Engineer: The target is a BON domain-containing protein from Latescibacteria bacterium DG_63: MSVEDYRINAQVRAALVRRWIDTSRLHVGTVNRVVYLNGVLCQTYRPRRDDAKDEINSMLSLIKKVEHDIKAIQGVRDVVFGLTNFKKRGGKWRVVARM

The starting design is a 94-residue minibinder: DIPRRLYRDFEEEMIRQAKFLMKRAGKKKSKKVKRALRFFRRKLRKIYRKYRKSRDEEEFLKQLNRLIEQFAEIMGRFLKELEEEEEEEEEEEQ

Backbone model:
Amino acid sequence: MSVEDYRINAQVRAALVRRWIDTSRLHVGTVNRVVYLNGVLCQTYRPRRDDAKDEINSMLSLIKKVEHDIKAIQGVRDVVFGLTNFKKRGGKWRVVARM
Amino acid sequence: DIPRRLYRDFEEEMIRQAKFLMKRAGKKKSKKVKRALRFFRRKLRKIYRKYRKSRDEEEFLKQLNRLIEQFAEIMGRFLKELEEEEEEEEEEEQ
Repeated sequence: MSVEDYRINAQVRAALVRRWIDTSRLHVGTVNRVVYLNGVLCQTYRPRRDDAKDEINSMLSLIKKVEHDIKAIQGVRDVVFGLTNFKKRGGKWRVVARM
Repeated sequence: DIPRRLYRDFEEEMIRQAKFLMKRAGKKKSKKVKRALRFFRRKLRKIYRKYRKSRDEEEFLKQLNRLIEQFAEIMGRFLKELEEEEEEEEEEEQ
């Protein structure tokens, strides 16, 4: 891992912390300025909502913001997601598990 | 200087999150959050001072990555405890 990859990794982790992401369920790695996020993307504490549609919309808002923040980091070439609770189809995020 | 910028930015974020938790917490929990904030700020300052002497950017970034992860875990636990306490209080008032 290069010094630049360590910097990018630190900035990615800081961005996740800003959004209260539970980093214990997520692996964050950066190799050759490509960011890899693998695992479960969820906030540290998110009470279950009564309306499933509201919960799904909130989760979609979260992943979109996370993707945007990471892509904005200087030097990032690409972001690769290996998430178990989200899937990207046709450039559009979908929730596949609410946990 | 990238390490200096990261040091400053993360310190600001730690303070912001601790203040958020203290505003929601009772007096006892606020003291715990404040102590944790002081601990993490002290650790951050130590790794930054080490960097200033050695100019070893890679080591600083490695240590910073570990510190961010530790901070996230601790603040996340405080948040979870606060949400649970708030839910209990709401149920008792009903």

Where do they meet?

Analyst: The binder's first and third helices lie against a helical stretch of the target, from Val3 to Arg18, and reach its loop residues Trp20 and Tyr45. Every structure and binding outcome here is a computed prediction, not a measurement.

Engineer: In the model, do L61V and K62W tighten or loosen the complex?

Analyst: They loosen it greatly. In the starting design, binder Leu61 rests against target Tyr6 and Arg7, and binder Lys62 against the same tyrosine. Valine shortens one side chain while tryptophan enlarges its neighbor. The mutant has no reliable pose, so neither can be singled out.

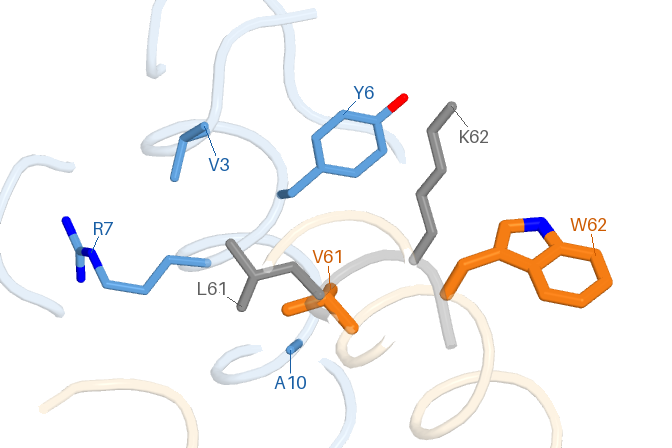
L61V and K62W near target Tyr6 and Arg7, with old side chains gray, new ones orange and target residues blue. Throughout, dashed lines are the polar contacts of just the one model drawn; a bond that most other predictions lack is treated as absent in the text.

Engineer: Do L21F and L64V leave predicted affinity intact?

Analyst: No, it drops sharply. Binder Leu21 touches target Trp20, and binder Leu64 grazes target Ala10. Phenylalanine may crowd the tryptophan, and valine suits helices less well than leucine, but the model offers no trustworthy arrangement to check.

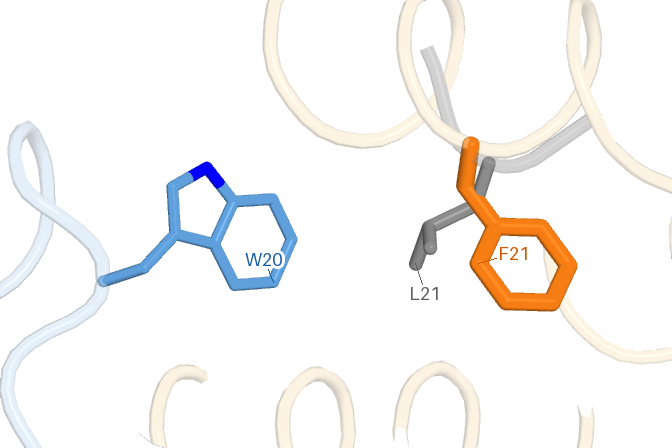
L21F beside target Trp20, overlaid on the earlier pose.

Engineer: Would E58K with L79F be a gain or a loss?

Analyst: A large predicted loss. Binder Glu58 lies against target Val3 and Tyr6, and binder Leu79 against target Trp20. A charge reversal and a bulkier side chain disturb opposite ends of the site, and the docking becomes uncertain.

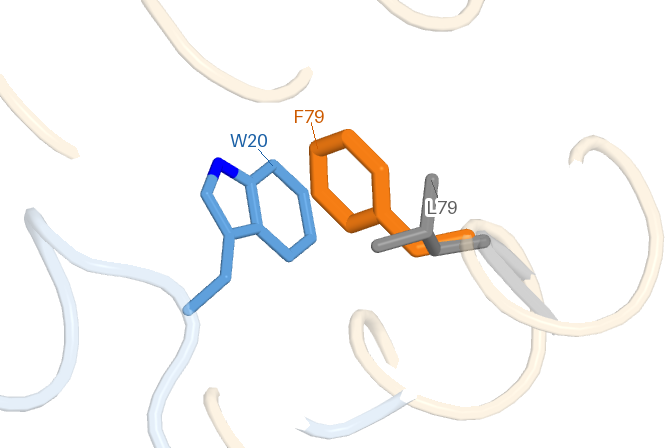
L79F beside target Trp20, overlaid on the earlier pose.

Engineer: Is the binder improved by L21F and E87Y?

Analyst: It appears not; modelled binding is far worse, with no settled pose. Binder Glu87 has no steady target contact to lose. Both mutants carrying L21F fare badly, which casts suspicion on phenylalanine beside target Trp20 without isolating it.

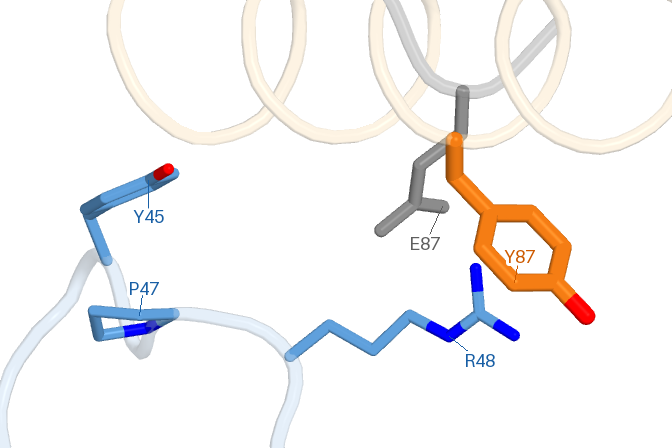
E87Y near target Tyr45, Pro47 and Arg48.

Engineer: Should K62Y and E69L go into affinity maturation?

Analyst: No, they are predicted to undermine binding. Tyrosine replaces the binder lysine touching target Tyr6, and leucine cannot make binder Glu69's salt bridge to target Arg13. Losing that charge pair is a plausible cause, though the mutant's placement is unclear.

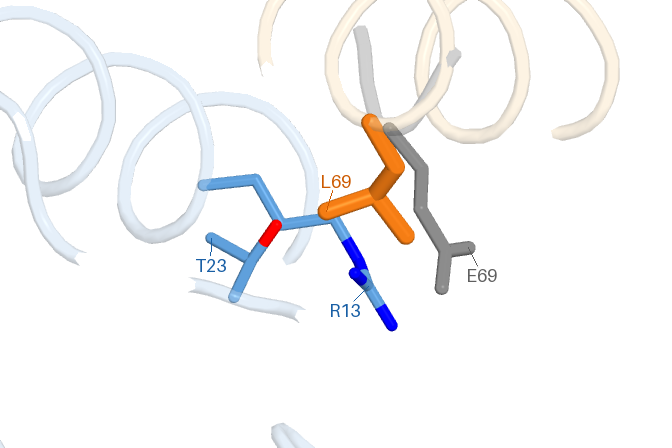
E69L near target Arg13 and Thr23, overlaid on the earlier pose.

Engineer: If K62E and L64V were the only differences from the running best, would binding stay the same?

Analyst: No, computed binding falls steeply. Glutamate reverses the charge beside target Tyr6, and valine again shortens the binder residue near target Ala10. L64V has now featured in two poor mutants, but neither yields a dependable pose or tests it alone.

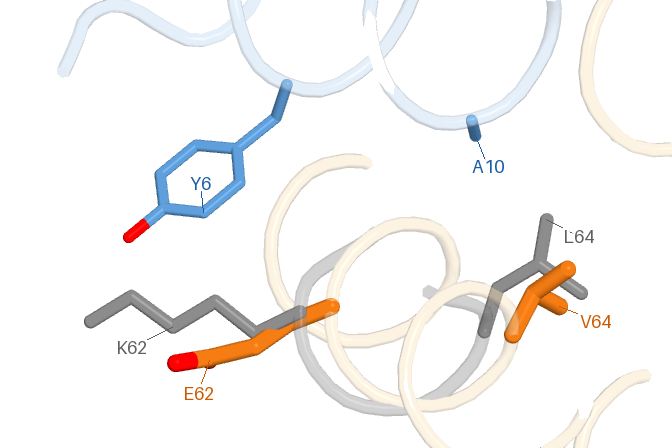
K62E and L64V near target Tyr6 and Ala10.

Engineer: Do L61I and K62L tighten or loosen the modelled complex?

Analyst: They loosen it severely, and it no longer docks convincingly. Both binder positions originally touch target Tyr6. Isoleucine branches close to the backbone and leucine removes a charge, so simply making this patch hydrophobic seems insufficient.

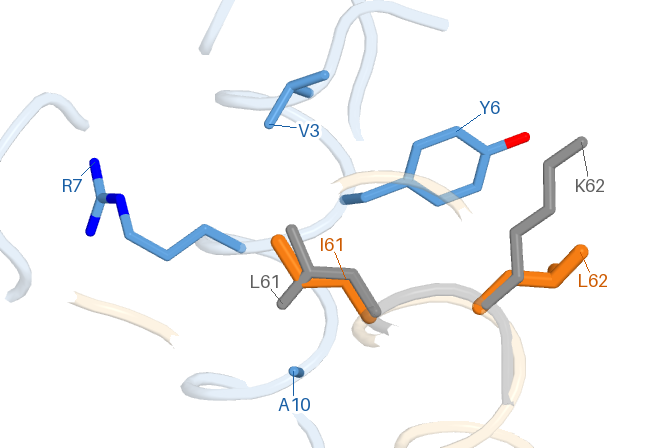
L61I and K62L near target Tyr6 and Arg7, overlaid on the earlier pose.

Engineer: Does affinity survive Q17L and V33I?

Analyst: No, predicted affinity drops heavily, leaving no credible pose. Binder Gln17 hydrogen-bonds to the backbone of target Val17 and leans on target Trp20. Leucine cannot form that bond, making it the likelier culprit, since binder Val33 in the second helix has no steady target contact.

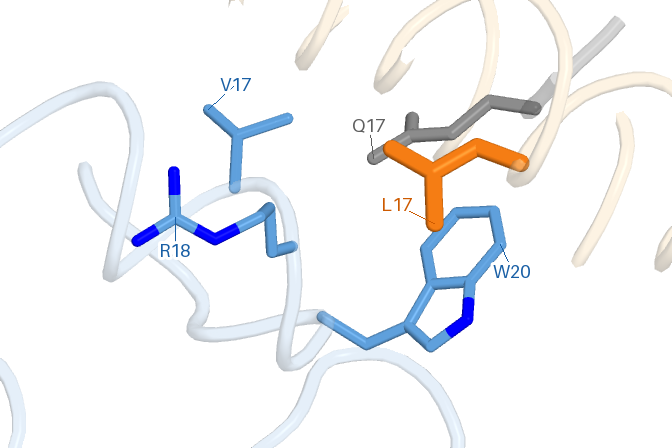
Q17L near target Val17, Arg18 and Trp20.

Engineer: Are L6E and L79Y a gain or a loss?

Analyst: A major loss in the model. Binder Leu6, against target Gln11, becomes charged, while binder Leu79, against target Trp20, becomes a larger ring with a hydroxyl. The new contacts cannot be assigned, so the cause stays open.

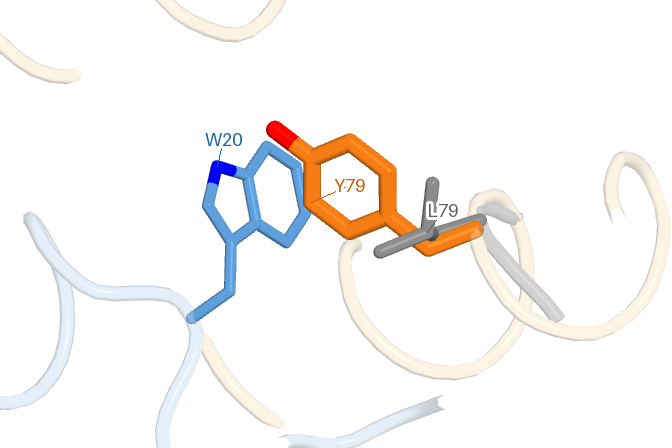
L79Y beside target Trp20, overlaid on the earlier pose.

Engineer: Do E57R and E87M improve the binder?

Analyst: Apparently not; predicted binding is much worse. Binder Glu57 touches target Val3, whereas binder Glu87 has no steady partner. Both mutations remove negative charge, perhaps unhelpful against an arginine-rich site, but no firm pose supports that reading.

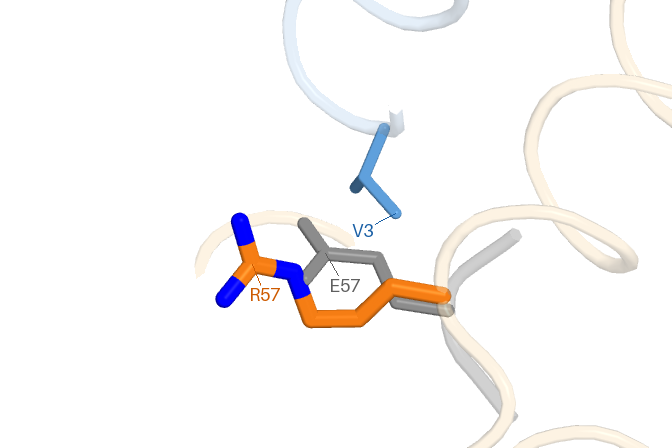
E57R beside target Val3, overlaid on the earlier pose.

Engineer: Do L61Q and E83R belong in affinity maturation?

Analyst: No, they seem to undermine modelled binding badly, and the pose is unresolved. Glutamine puts a polar amide where binder Leu61 meets target Tyr6 and Arg7. Arginine replaces binder Glu83 beside target Tyr45, in a loop with arginines of its own that might repel it.

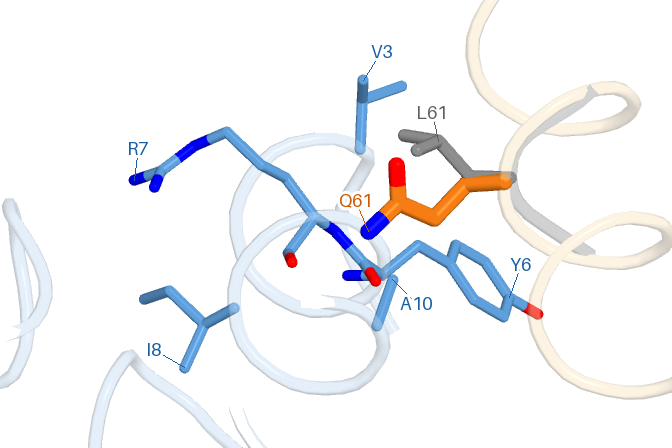
L61Q near target Tyr6, Arg7 and Ala10, overlaid on the earlier pose.

Engineer: With only K62R and E87L changed, would binding remain the same?

Analyst: No, it is predicted to decrease greatly, again without a reliable pose. Arginine keeps the positive charge beside target Tyr6, and binder position 87 has no steady contact. The contacts don't explain this; the starting interface may simply be fragile.

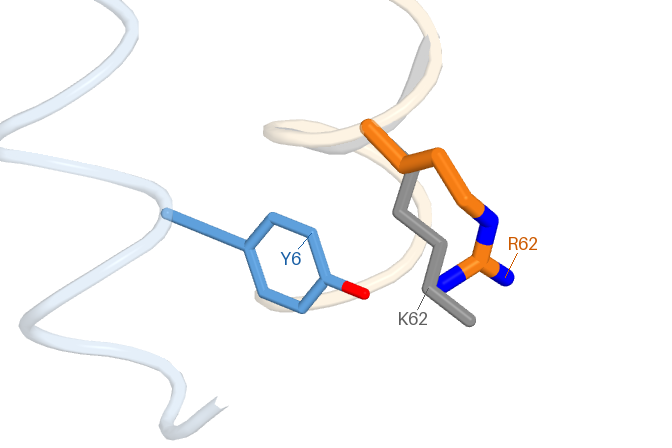
K62R beside target Tyr6, overlaid on the earlier pose.

Engineer: Do E13K and L79V tighten or loosen the computed complex?

Analyst: They loosen it drastically. Binder Glu13 lies against target Arg18, so lysine could bring like charges together. Valine offers target Trp20 less reach than binder Leu79 does. With the docking uncertain, either could be responsible, and the starting design remains the running best.

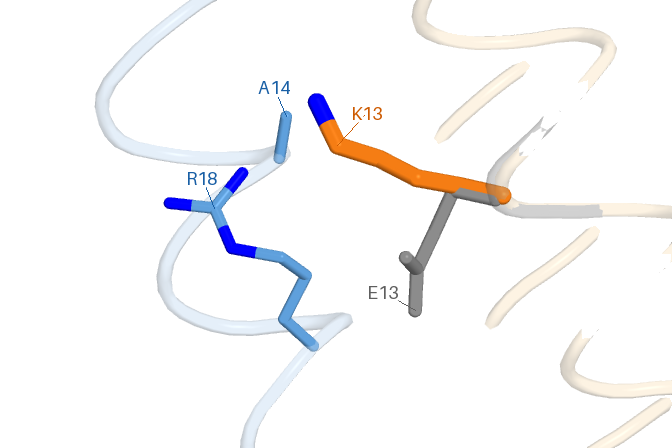
E13K near target Ala14 and Arg18, overlaid on the earlier pose.

Engineer: Do E13I and L61W leave affinity intact?

Analyst: Predicted affinity actually rises greatly, and this mutant becomes the running best. Binder Ile13 keeps the contact with target Arg18 and adds target Ala14. Binder Trp61 keeps target Tyr6 and Arg7 and extends to Ala10. Meanwhile, binder Ile2 loses target Arg7, and binder Leu6 slips away from target Gln11.

Both new side chains reach small alanines, suggesting that they fill space over the target helix. A broad tryptophan ring could cover surface that valine, isoleucine and glutamine cannot. The two mutations arrive together, however, so neither earns the credit alone.

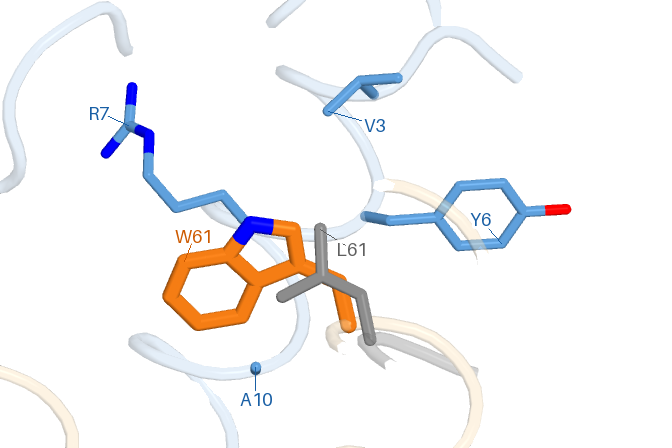
L61W among target Val3, Tyr6, Arg7 and Ala10.

Engineer: On that running best, would K62Y and E69Q be a gain or a loss?

Analyst: Neither, by prediction, so they are not kept. Binder Tyr62 touches target Tyr6 as lysine does. Binder Gln69 trades the salt bridge to target Arg13 for a hydrogen bond. A polar partner may be enough there, though the earlier K62Y and E69L mutant has a different background and is an imperfect comparison.

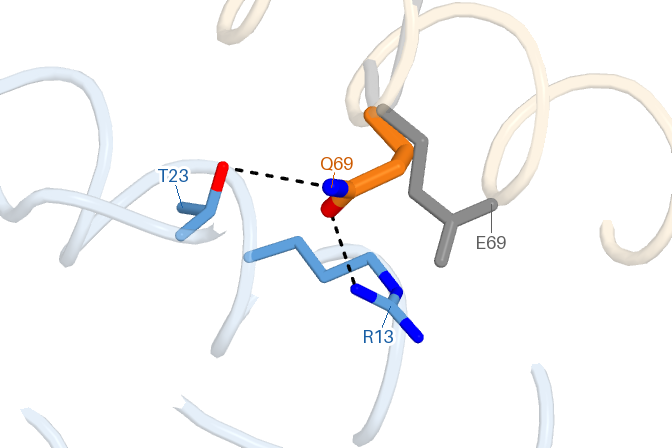
E69Q near target Arg13 and Thr23.

Engineer: Is the binder improved by L6S and E69D?

Analyst: It appears so; predicted binding is stronger, and this becomes the running best. Binder Ser6 only brushes target Gln11, like the leucine it replaces. Binder Asp69 keeps both the packing and the salt bridge with target Arg13. Elsewhere, binder Ile2 regains target Arg7, while binder Glu83 eases off target Tyr45. The shorter side chains may let the helices settle differently, but the contacts don't clearly explain the gain.

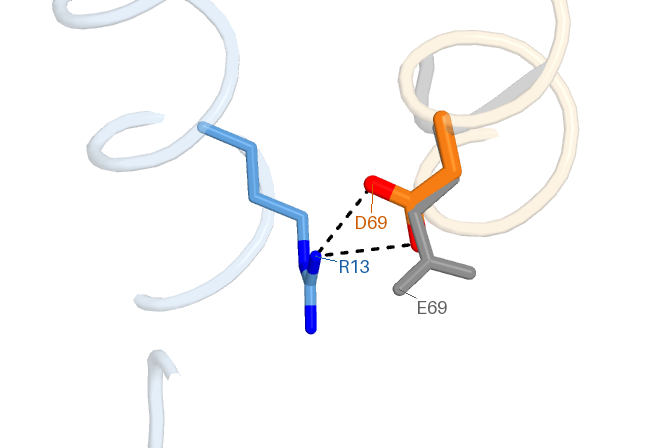
E69D beside target Arg13.

Engineer: Should E58D and E90D go into affinity maturation?

Analyst: No, they seem to undermine computed binding severely. In the running best, binder Glu58 lies against target Val3 and Tyr6, and binder Glu90 forms a salt bridge with target Arg48. Aspartate keeps the charge but is one carbon shorter, so reach may matter at either position. The mutant gives no dependable pose to confirm it.

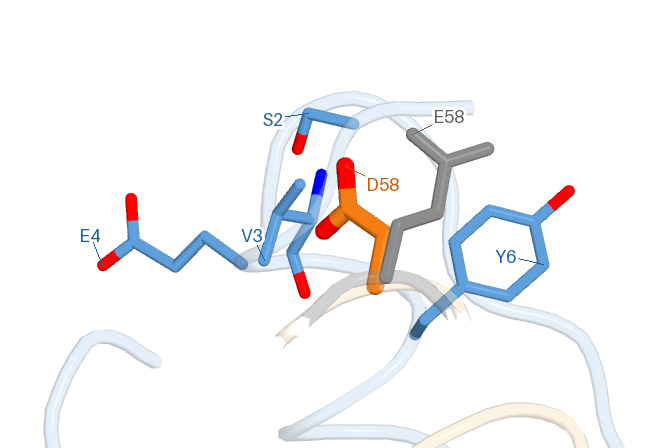
E58D near target Val3, Glu4 and Tyr6, overlaid on the earlier pose.

Engineer: If N65S and E87P were the only differences from the running best, would binding remain the same?

Analyst: Yes, roughly, in the model, and they are not carried forward. Binder Asn65 hydrogen-bonds to target Asn9 and Arg13 and to the backbone of target Tyr6 and Ala10; serine merely grazes them. Binder Pro87, like glutamate, has no steady contact.

Binder Ile68 also shifts from target Ala10 toward Val17, and binder Arg24 and Glu58 lose target Tyr45 and Val3, respectively. The contacts don't explain this tolerance, but the asparagine's bonds appear dispensable here.

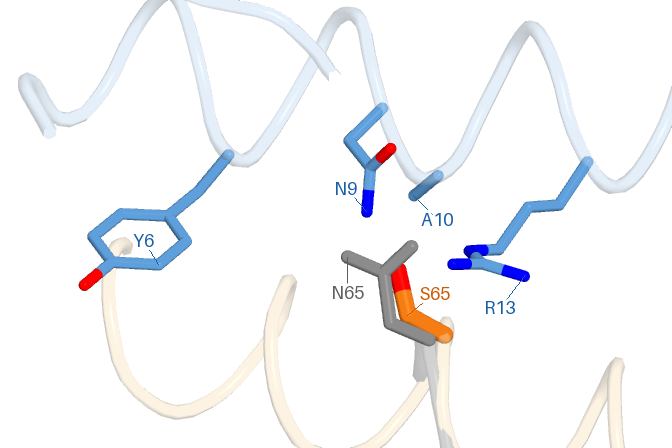
N65S among target Tyr6, Asn9, Ala10 and Arg13.

Engineer: Do L79Y and E83T tighten or loosen the modelled complex?

Analyst: Neither; it is about unchanged, and the running best stands. Binder Tyr79 meets target Trp20, Thr44 and Tyr45, just as leucine does. Binder Glu83 only skims that target loop, whereas Thr83 makes a hydrogen bond to target Arg48 involving the backbone. Tyrosine thus fits here, so the earlier L79Y mutant's poor result may reflect L6E or the starting background.

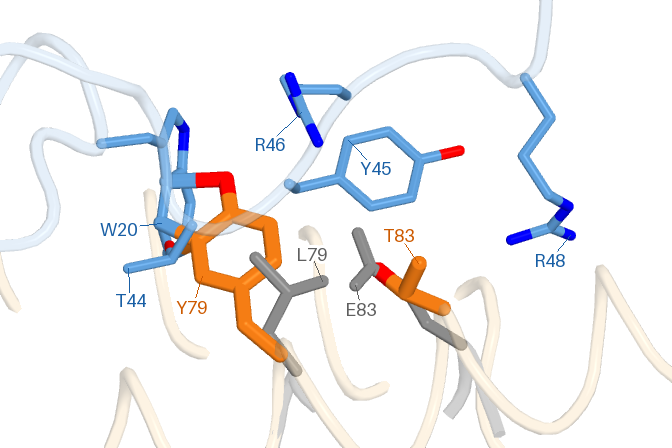
L79Y and E83T near target Trp20, Thr44, Tyr45, Arg46 and Arg48.

Engineer: Which design comes out best overall?

Analyst: The one carrying L6S, E13I, L61W and E69D, with a confidently modelled interface and far better predicted binding than the start: DIPRRSYRDFEEIMIRQAKFLMKRAGKKKSKKVKRALRFFRRKLRKIYRKYRKSRDEEEFWKQLNRLIDQFAEIMGRFLKELEEEEEEEEEEEQ

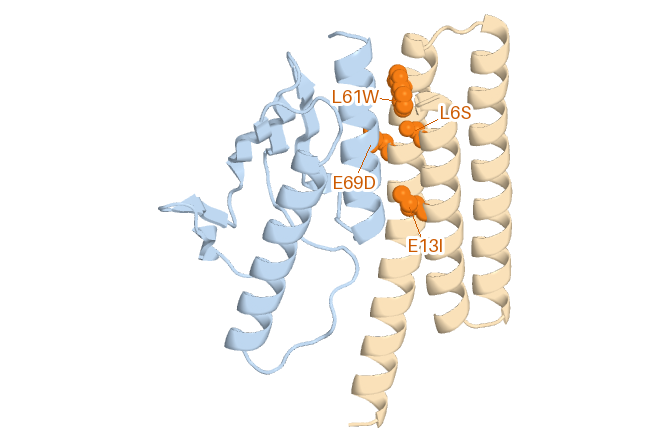
The whole final complex, with the target pale blue, the binder pale orange and side chains that differ from the start as orange spheres.

Engineer: What does this target want from a binder?

Analyst: The predictions favor hydrophobic cover along its helix: binder Trp61 over target Tyr6, Arg7 and Ala10, together with binder Ile13 over target Ala14 and Arg18. They favor a polar partner for target Arg13 at binder position 69, with aspartate in the best design, alongside Ser6.

That design also surrounds target Trp20 with binder Gln17, Phe20, Leu21, Met75 and Leu79, and keeps Gln17's hydrogen bond to the target backbone. Binder Glu58 and Glu90 reach opposite ends of the site. Binder positions 62, 65, 79, 83 and 87 accept some substitutions once Trp61 and Ile13 are present.

The predictions argue against small or polar residues at binder position 61, lysine at 13, leucine at 17 or 69, phenylalanine at 21, valine at 64, and shortening Glu58 and Glu90 together. Each warning comes from paired mutations, so none is established for a single residue.